Target, DUF2493 domain-containing protein from a Nitrospiraceae bacterium (possibly one domain of it): MMWYLVSGSRDFPDESLVRETIRRVVQSTDTLLHGGARGVDTWCAEEAKQCGATVLHRPARWETYGRSAGMQRNTDMLKEVVEQADPYHVFLFWDGQSRGTAHMLLMVRKRKLPHTLILPE
Starting binder, a nanobody, numbered straight along the chain: QVKLEESGGGLVQAGGSLRLSCAASERLSGSANMAWFRQAPGAEREFVAVIYSVNGRTYYADSVKGRFTISRDNAKVTVYLQMNNLKREDTAVYFCAVQLLFRRPERPEYYDYWGQGTQVTVSS

The two are predicted to dock like this:
């Protein structure tokens, strides 16, 4: 039983790479945690659901945090997986430009958390 | 520099079995994946199987699914390929490969380190 936190660029150019990765890695006994953004988050959630895995959605609270809602959501998700899951892994699908995914990458690398960075091929 | 050493190849009759081993010279990172490829005379290298470092899940080419099993030891230093019910079309040089960045497993160009290969010959 594994928890996967996924984060990725909304405009990540390779949908099939994202879906294939999730389909090949995620099992029905696993949990996938995502922020609900379009693109990577949505594709991962759809594939994990088709694998029969538990899918947890943590939307940004724009009303509460305004412009910082995305970063706060990312911080909260990372805290949740670190505190509640054993084992866990972070998948980052990054186009090399998006700031939200870059923020998540910085956090996981600073804390040396288990992760995989996936760039467009 | 990671060095990969394959062993276990040889001559076998159709219907038989072989077990290939590949040892890495050092421990691989937690995101590295290990795979087997094969190359028949006059053909391109073809994907056989991959084992994902993150959780040990496996993925197979359709031509070997149900007959071949990839596995690795707990230290993630050695990967194996158990080949059962071998056929003439399985005759090839088999290569162990390591992918440092997580990418599609089927593309040889996405692998950073390669072994020298071990010959498997299936006689009819």
């Amino acid at each position: 039983m594994m928890w996967y936190l996924v984060s990725g660029s909304r405009d990540f150019p390779d949908e099939s790479l994202v879906r294939e990765t999730i389909r090949r890695v995620v099992q029905s006994t696993d949990t996938l945690l995502h922020g609900g953004a379009r693109g990577v988050d949505t594709w991962c959630a759809e594939e994990a659901k088709q694998c029969g895995a538990t899918v947890l959605h943590r939307p940004a609270r724009w009303e509460t945090y305004g412009r910082s809602a995305g970063m706060q959501r990312n911080t909260d998700m990372l805290k949740e997986v670190v505190e509640q899951a054993d084992p866990y892994h972070v998948f980052l699908f990054w186009d090399g430009q998006s700031r939200g995914t870059a923020h998540m990458l910085l956090m996981v690398r600073k804390r040396k958390l288990p992760h995989t960075l996936i760039l467009p091929e | 520099q990671v060095k990969l050493e394959e062993s276990g190849g040889g001559l076998v009759q159709a219907g038989g079995s072989l077990r290939l081993s590949c040892a890495a010279s050092e421990r691989l990172s937690g995101s590295a994946n290990m795979a087997w490829f094969r190359q028949a005379p006059g053909a391109e290298r073809e994907f056989v199987a991959v084992i994902y470092s993150v959780n040990g899940r496996t993925y197979y080419a359709d031509s070997v699914k149900g007959r071949f099993t990839i596995s690795r030891d707990n230290a993630k230093v050695t990967v194996y390929l158990q080949m059962n019910n071998l056929k003439r079309e399985d005759t090839a040089v088999y290569f162990c490969a390591v992918q440092l960045l997580f990418r599609r497993p089927e593309r040889p160009e996405y692998y950073d380190y390669w072994g020298q290969g071990t010959q498997v010959t299936v006689s009819s």

Structures and outcomes here all come from computation; nothing was measured at the bench.

## The site

The nanobody sits across two helical stretches of the target, S16 to E20 and T21 to V25, and the neighbouring strands that carry Y4, H89, F91, T116 and I118. Loop residues D14, Q27 and E121 lie around the edge. The surface is mixed: a greasy patch formed by V25, F91 and I118, acidic groups at D14, E20 and E121, and a positive charge at R24.

In the starting design, F102 in CDR3 packs into the greasy patch. R104, also in CDR3, forms salt bridges with D14, E20 and E121, and Y110 hydrogen-bonds to E121. E106 pairs with R24, which also touches Y52, Y59 and P105. In CDR2, V54 packs on H89, N55 hydrogen-bonds to Y4, and R57 lies along V25 and Q27.

Each trial edits the template, the best design so far. An edit stays only if the new design is a better predicted binder.

## Trial 1: R103->K

The edit R103->K, in CDR3, gives no real predicted change, and the template keeps R103. The arginine only grazes the target's E121, while the lysine packs against it. Both side chains are positive beside an acidic residue, which probably explains why the swap matters so little.

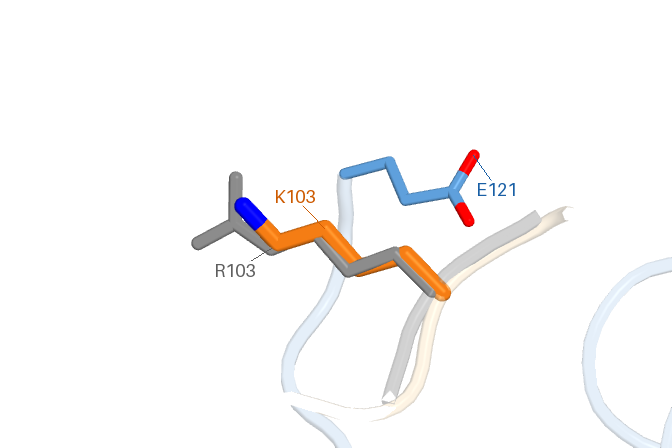
Close-up of R103->K near target residue E121, with the old side chain in gray, the new one in orange and the target in blue. Throughout, dashed lines are the polar contacts of just the one model drawn; the text counts only contacts that most of the models share.

## Trial 2: V54->T + R104->G

Together, V54->T in CDR2 and R104->G in CDR3 make a far poorer predicted binder, so the template is unchanged. V54 had packed on H89. R104 had bridged D14, E20 and E121, hydrogen-bonded to S16 and packed on L17. The model finds no dependable placement for the double variant, so its new contacts can't be read. Glycine has no side chain to replace any of R104's contacts, but the pair doesn't show how much each edit costs.

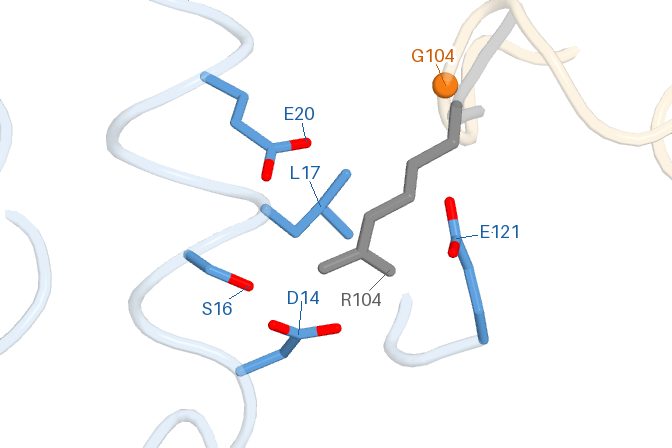
Close-up of R104->G, laid onto the earlier design's pose, with target residues D14, S16, L17, E20 and E121.

## Trial 3: F102->W

The edit F102->W is a better predicted binder and joins the template. Both side chains pack on the same target residues: T21, V25, F91, T116 and I118. Tryptophan is the larger aromatic, so it may simply cover more of this greasy patch. Nearby, the binder's R103 now packs on E121.

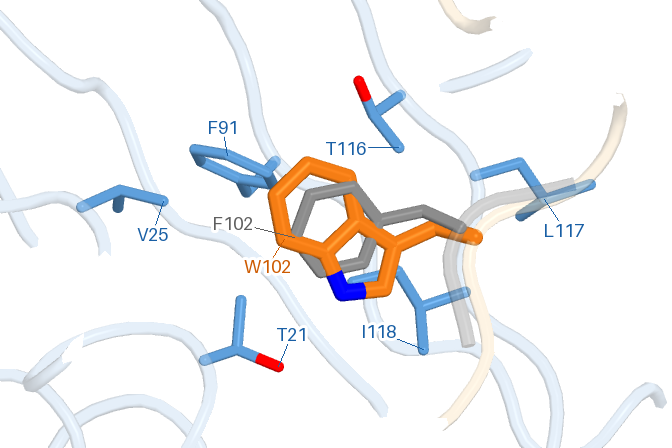
Close-up of F102->W with target residues T21, V25, F91, T116, L117 and I118.

## Trial 4: R57->K

With R57->K in CDR2 comes a predicted loss, and R57 stays. The arginine hydrogen-bonds to the backbone of V25 and packs on V25 and Q27. The lysine hydrogen-bonds to the backbone of R24 instead, packs on R24 and V25, and no longer touches Q27. Positive charge is kept, so the loss more likely comes from the changed shape and reach of the side chain.

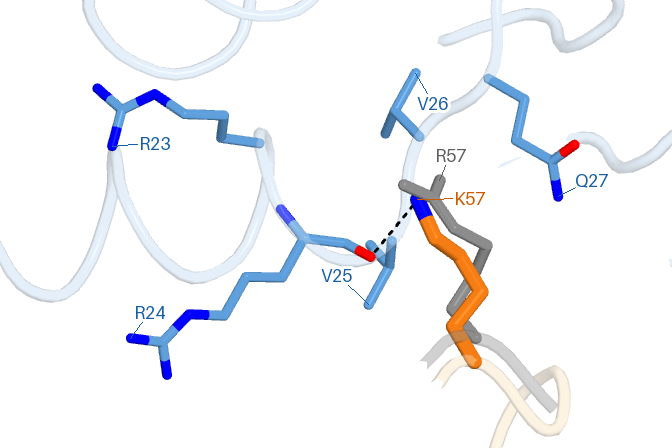
Close-up of R57->K with target residues R23, R24, V25, V26 and Q27.

## Trial 5: R57->H + R104->G

The pair R57->H + R104->G is a far poorer predicted binder, and the template stands. R57 had held V25 and Q27, and R104 the acidic cluster and L17. Again the model can't settle on a bound arrangement. R104->G also appeared in trial 2, which draws suspicion to it, but neither trial tests it alone.

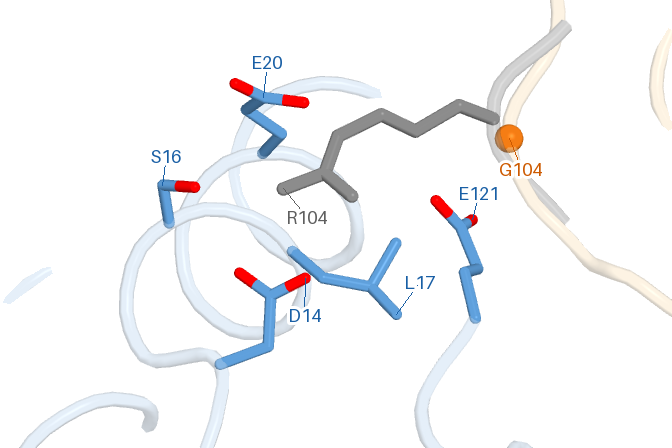
Close-up of R104->G, laid onto the earlier design's pose, with target residues D14, S16, L17, E20 and E121.

## Trial 6: R104->S

A single edit, R104->S, brings a large predicted loss and is not kept. This time position 104 is isolated. Serine is small and uncharged, so it can't form the arginine's salt bridges with D14, E20 and E121, and it probably fills far less of the space beside L17. No reliable pose emerges to show what it touches instead.

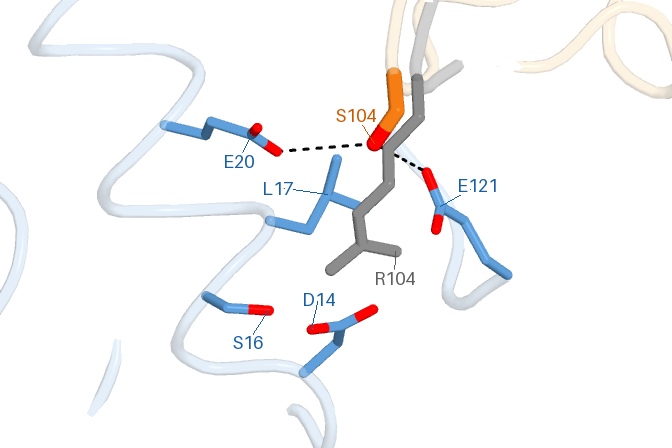
Close-up of R104->S with target residues D14, S16, L17, E20 and E121.

## Trial 7: Y52->R + R57->G

Two CDR2 edits, Y52->R + R57->G, produce a far poorer predicted binder, and both are dropped. Y52 had packed on R24, and R57 had touched V25 and Q27. An arginine at 52 would bring positive charge towards the positive R24, a plausible source of trouble, while glycine at 57 removes a contacting side chain. The bound pose is uncertain, and the two effects can't be separated.

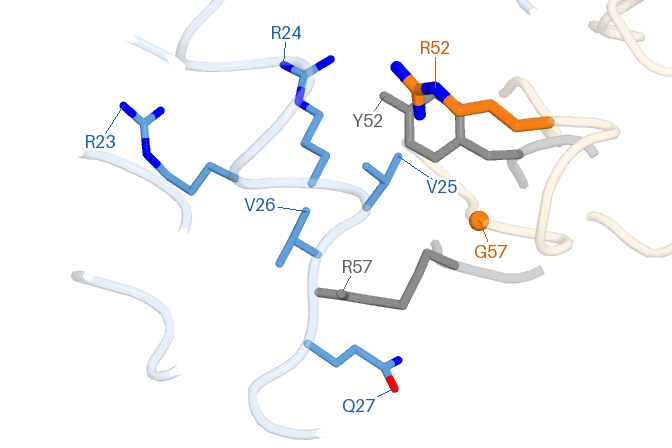
Close-up of Y52->R and R57->G with target residues R23, R24, V25, V26 and Q27.

## Trial 8: R103->K + P105->S

R103->K + P105->S, both in CDR3, is a better predicted binder, and the template now carries K103 and S105 alongside W102. K103 packs on E121 just as R103 did. P105 had packed on R24, whereas S105 makes only light contact with E20 and R24. Around it, Y52 gains a hydrogen bond to R24 while Y59 loses one, and R57 gains one to the backbone of R24. R103->K alone changed little in trial 1, which points towards P105->S, though that test was on an earlier template.

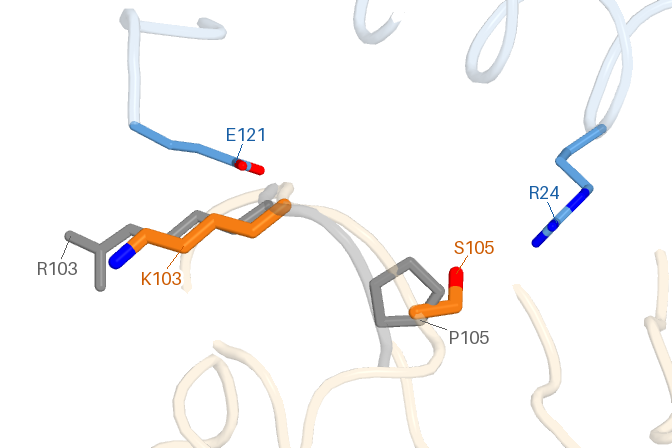
Close-up of R103->K and P105->S with target residues R24 and E121.

## Trial 9: R104->N + S105->Y

The combination R104->N + S105->Y gives a large predicted loss, so R104 and S105 remain. Asparagine is polar but shorter and uncharged, so it can't replace R104's salt bridges. S105 had only brushed E20 and R24, and what a bulky tyrosine does there is unclear, because the model offers no trustworthy pose. The share of each edit is unknown.

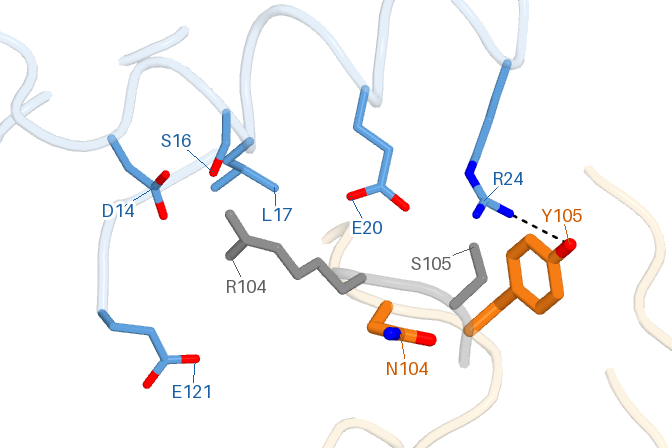
Close-up of R104->N and S105->Y with target residues D14, S16, L17, E20, R24 and E121.

## Trial 10: W102->F

Returning position 102 to its starting residue, W102->F, is a predicted loss; W102 stays. In this template the tryptophan hydrogen-bonds to T21 and packs on T21, V25, F91, T116 and I118. Phenylalanine keeps most of that packing but loses F91 and the hydrogen bond. The result agrees with trial 3: the smaller ring probably fills the patch less well.

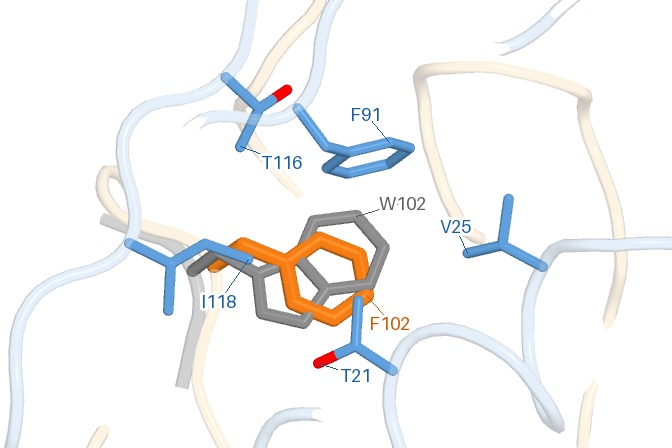
Close-up of W102->F with target residues T21, V25, F91, T116 and I118.

## Trial 11: W102->Y

W102->Y makes a far poorer predicted binder, and the template is unchanged. Tyrosine packs on T21, V25, T116 and I118, the same set phenylalanine kept, and likewise loses F91 and the hydrogen bond to T21. S105 gains a hydrogen bond to R24, with no overall benefit. The contacts don't explain why tyrosine fares worse than phenylalanine; its polar hydroxyl beside a greasy patch may be part of the cost.

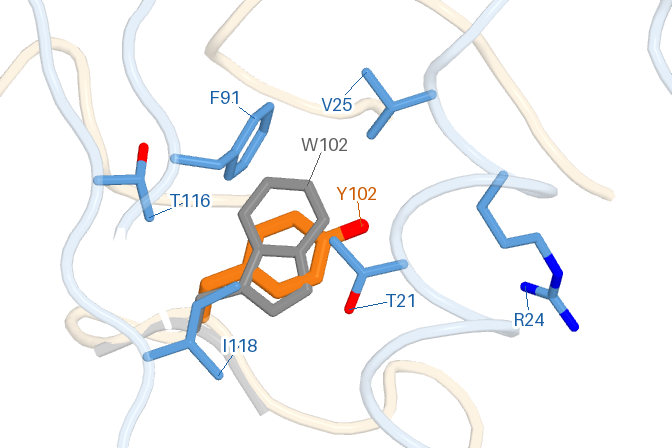
Close-up of W102->Y with target residues T21, R24, V25, F91, T116 and I118.

## Trial 12: R57->Q + R104->Y

R57->Q + R104->Y is a better predicted binder, and both edits enter the template. Q57 still packs on V25 and Q27 and adds a hydrogen bond to Q27, but gives up those R57 made to the backbone of R24 and V26. Y104 gives up the salt bridges. Instead it packs on D14, S16, L17 and E20, with hydrogen bonds to D14 and the backbone of L17. A large aromatic can apparently serve here by packing, where small side chains did not. N55 loses its hydrogen bonds to Y4 and the backbone of V25, so the gain isn't uniform, and it can't be divided between the edits.

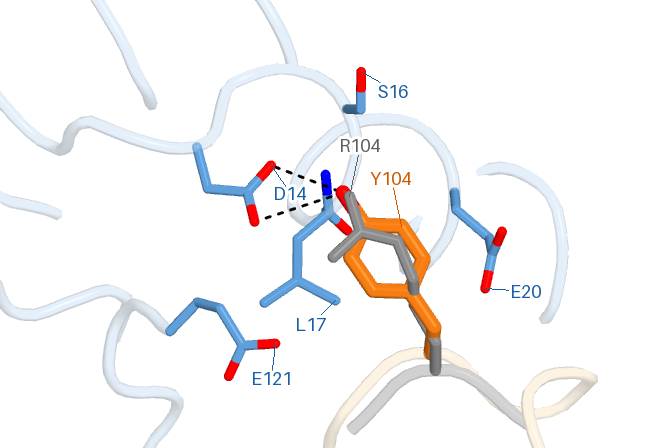
Close-up of R104->Y with target residues D14, S16, L17, E20 and E121.

## Trial 13: Y52->L + Y110->V

Replacing two tyrosines, Y52->L + Y110->V, gives a far poorer predicted binder, and both tyrosines stay. Y52 had packed on and hydrogen-bonded to R24; Y110 had done the same with E121. Leucine and valine can't make those side-chain hydrogen bonds, a likely part of the loss. No pose is reliable enough to show more, and the edits aren't separated.

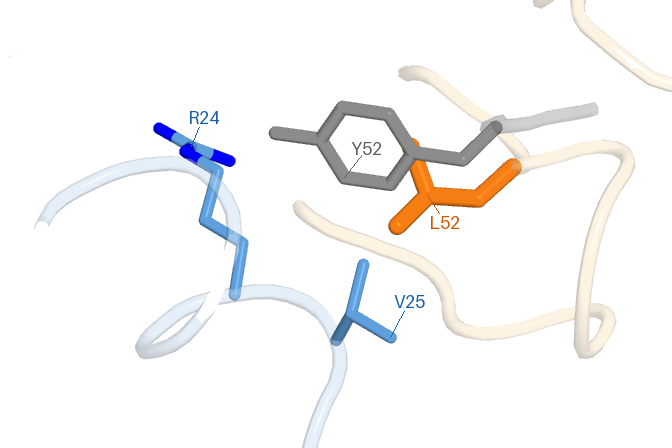
Close-up of Y52->L with target residues R24 and V25.

## Trial 14: S53->L + K103->R

S53->L + K103->R is a better predicted binder; the template takes L53 and returns to R103. The direct contacts hardly explain it. Neither S53 nor L53 touches the target steadily, and K103 and R103 both hydrogen-bond to the backbone of L119 and P120. Elsewhere, N55 recovers its hydrogen bond to Y4, S31 packs on T116, and V54 trades Y4 and F91 for V25. Which edit matters is open.

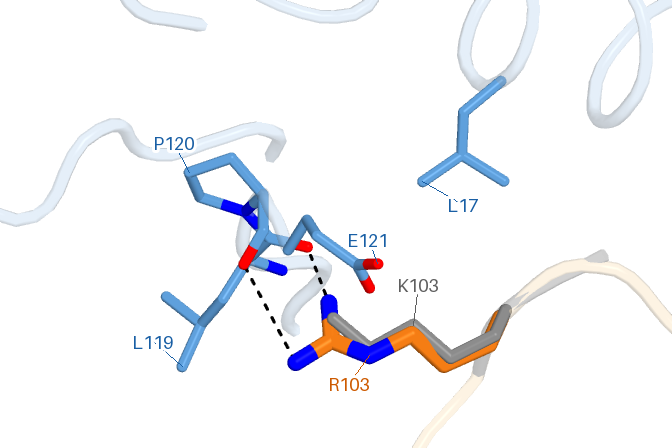
Close-up of K103->R with target residues L17, L119, P120 and E121.

## Trial 15: R103->Y + Y104->N

The neighbouring edits R103->Y + Y104->N bring a large predicted loss and are not kept. R103 had hydrogen-bonded to the backbone of L119 and P120, and Y104 had packed across D14, S16, L17 and E20. Asparagine is much smaller than tyrosine and has no ring, so much of that packing is probably lost. The variant's pose is unclear, and the part played by 103 is unknown.

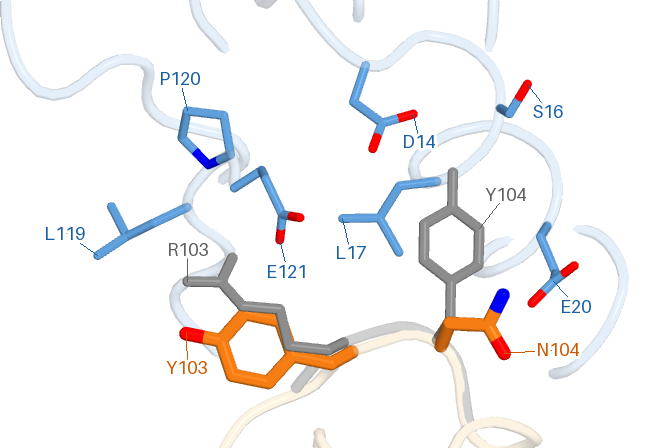
Close-up of R103->Y and Y104->N, laid onto the earlier design's pose, with target residues D14, S16, L17, E20, L119, P120 and E121.

## Trial 16: G30->N + Y110->R

G30->N in CDR1 with Y110->R in CDR3 is a far poorer predicted binder, and the template holds. G30 lies lightly against H89 and T116, and Y110 hydrogen-bonds to E121. Arginine's charge is opposite to that of E121, so charge alone would not suggest this loss. With no dependable pose, the cause stays open, as does each edit's share.

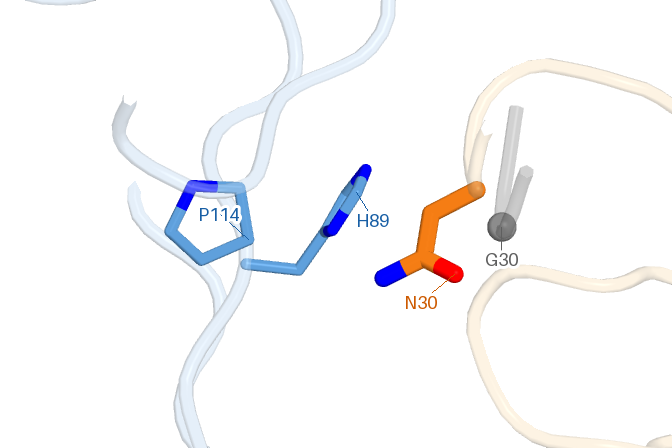
Close-up of G30->N with target residues H89 and P114.

## Trial 17: W102->V

W102->V yields a large predicted loss, and W102 remains. Valine still packs on T116 and I118 but loses T21, V25 and F91, along with the hydrogen bond to T21. Valine is greasy but small and not aromatic, so it probably leaves much of the patch uncovered.

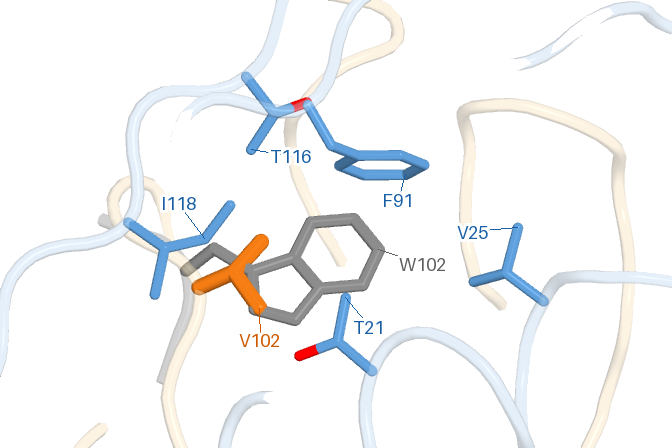
Close-up of W102->V with target residues T21, V25, F91, T116 and I118.

## The final design

The template after the last trial is the best design overall, and a far better predicted binder than the start. It differs by S53->L, R57->Q, F102->W, R104->Y and P105->S; position 103 is arginine again.

Final binder: QVKLEESGGGLVQAGGSLRLSCAASERLSGSANMAWFRQAPGAEREFVAVIYLVNGQTYYADSVKGRFTISRDNAKVTVYLQMNNLKREDTAVYFCAVQLLWRYSERPEYYDYWGQGTQVTVSS

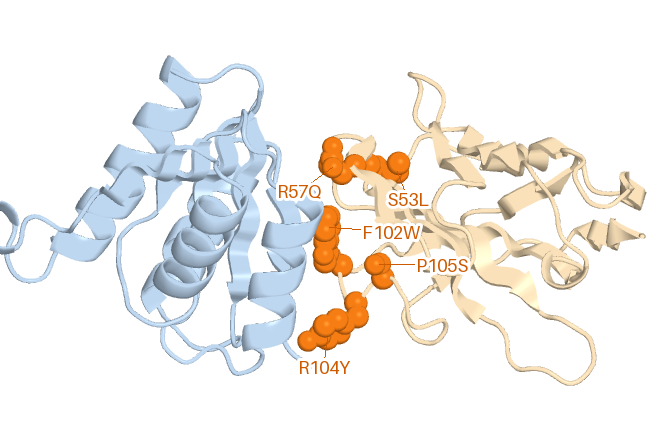
The whole final complex, with the target in pale blue, the binder in pale orange and the side chains that differ from the start as orange spheres.

## What this target wants from a binder

The predictions favor a large aromatic at 102, over the patch of T21, V25, F91, T116 and I118. This is the best-tested lesson: tryptophan beats phenylalanine on two templates, and tyrosine and valine fall far behind.

Position 104 needs a substantial side chain that can engage D14, S16, L17 and E20. Arginine does this through charge and tyrosine through packing and hydrogen bonds. Serine alone costs heavily, and the pairs containing glycine or asparagine fit that pattern.

At 57, the side chain should keep V25 and Q27 in reach. Glutamine does so in the final design, though it arrived with R104->Y; lysine loses Q27 and is predicted to be poorer. At 103, arginine and lysine look nearly interchangeable, while tyrosine was tried only in a losing pair.

Tyrosines at 52 and 110 are best left to meet R24 and E121. Every edit to them came with a large predicted loss, though always alongside another edit. Serine at 105 and leucine at 53 arrived in winning pairs, so their own value is less certain.

Above all, the predictions advise against shrinking 102 or 104, and urge caution about placing more positive charge near R24.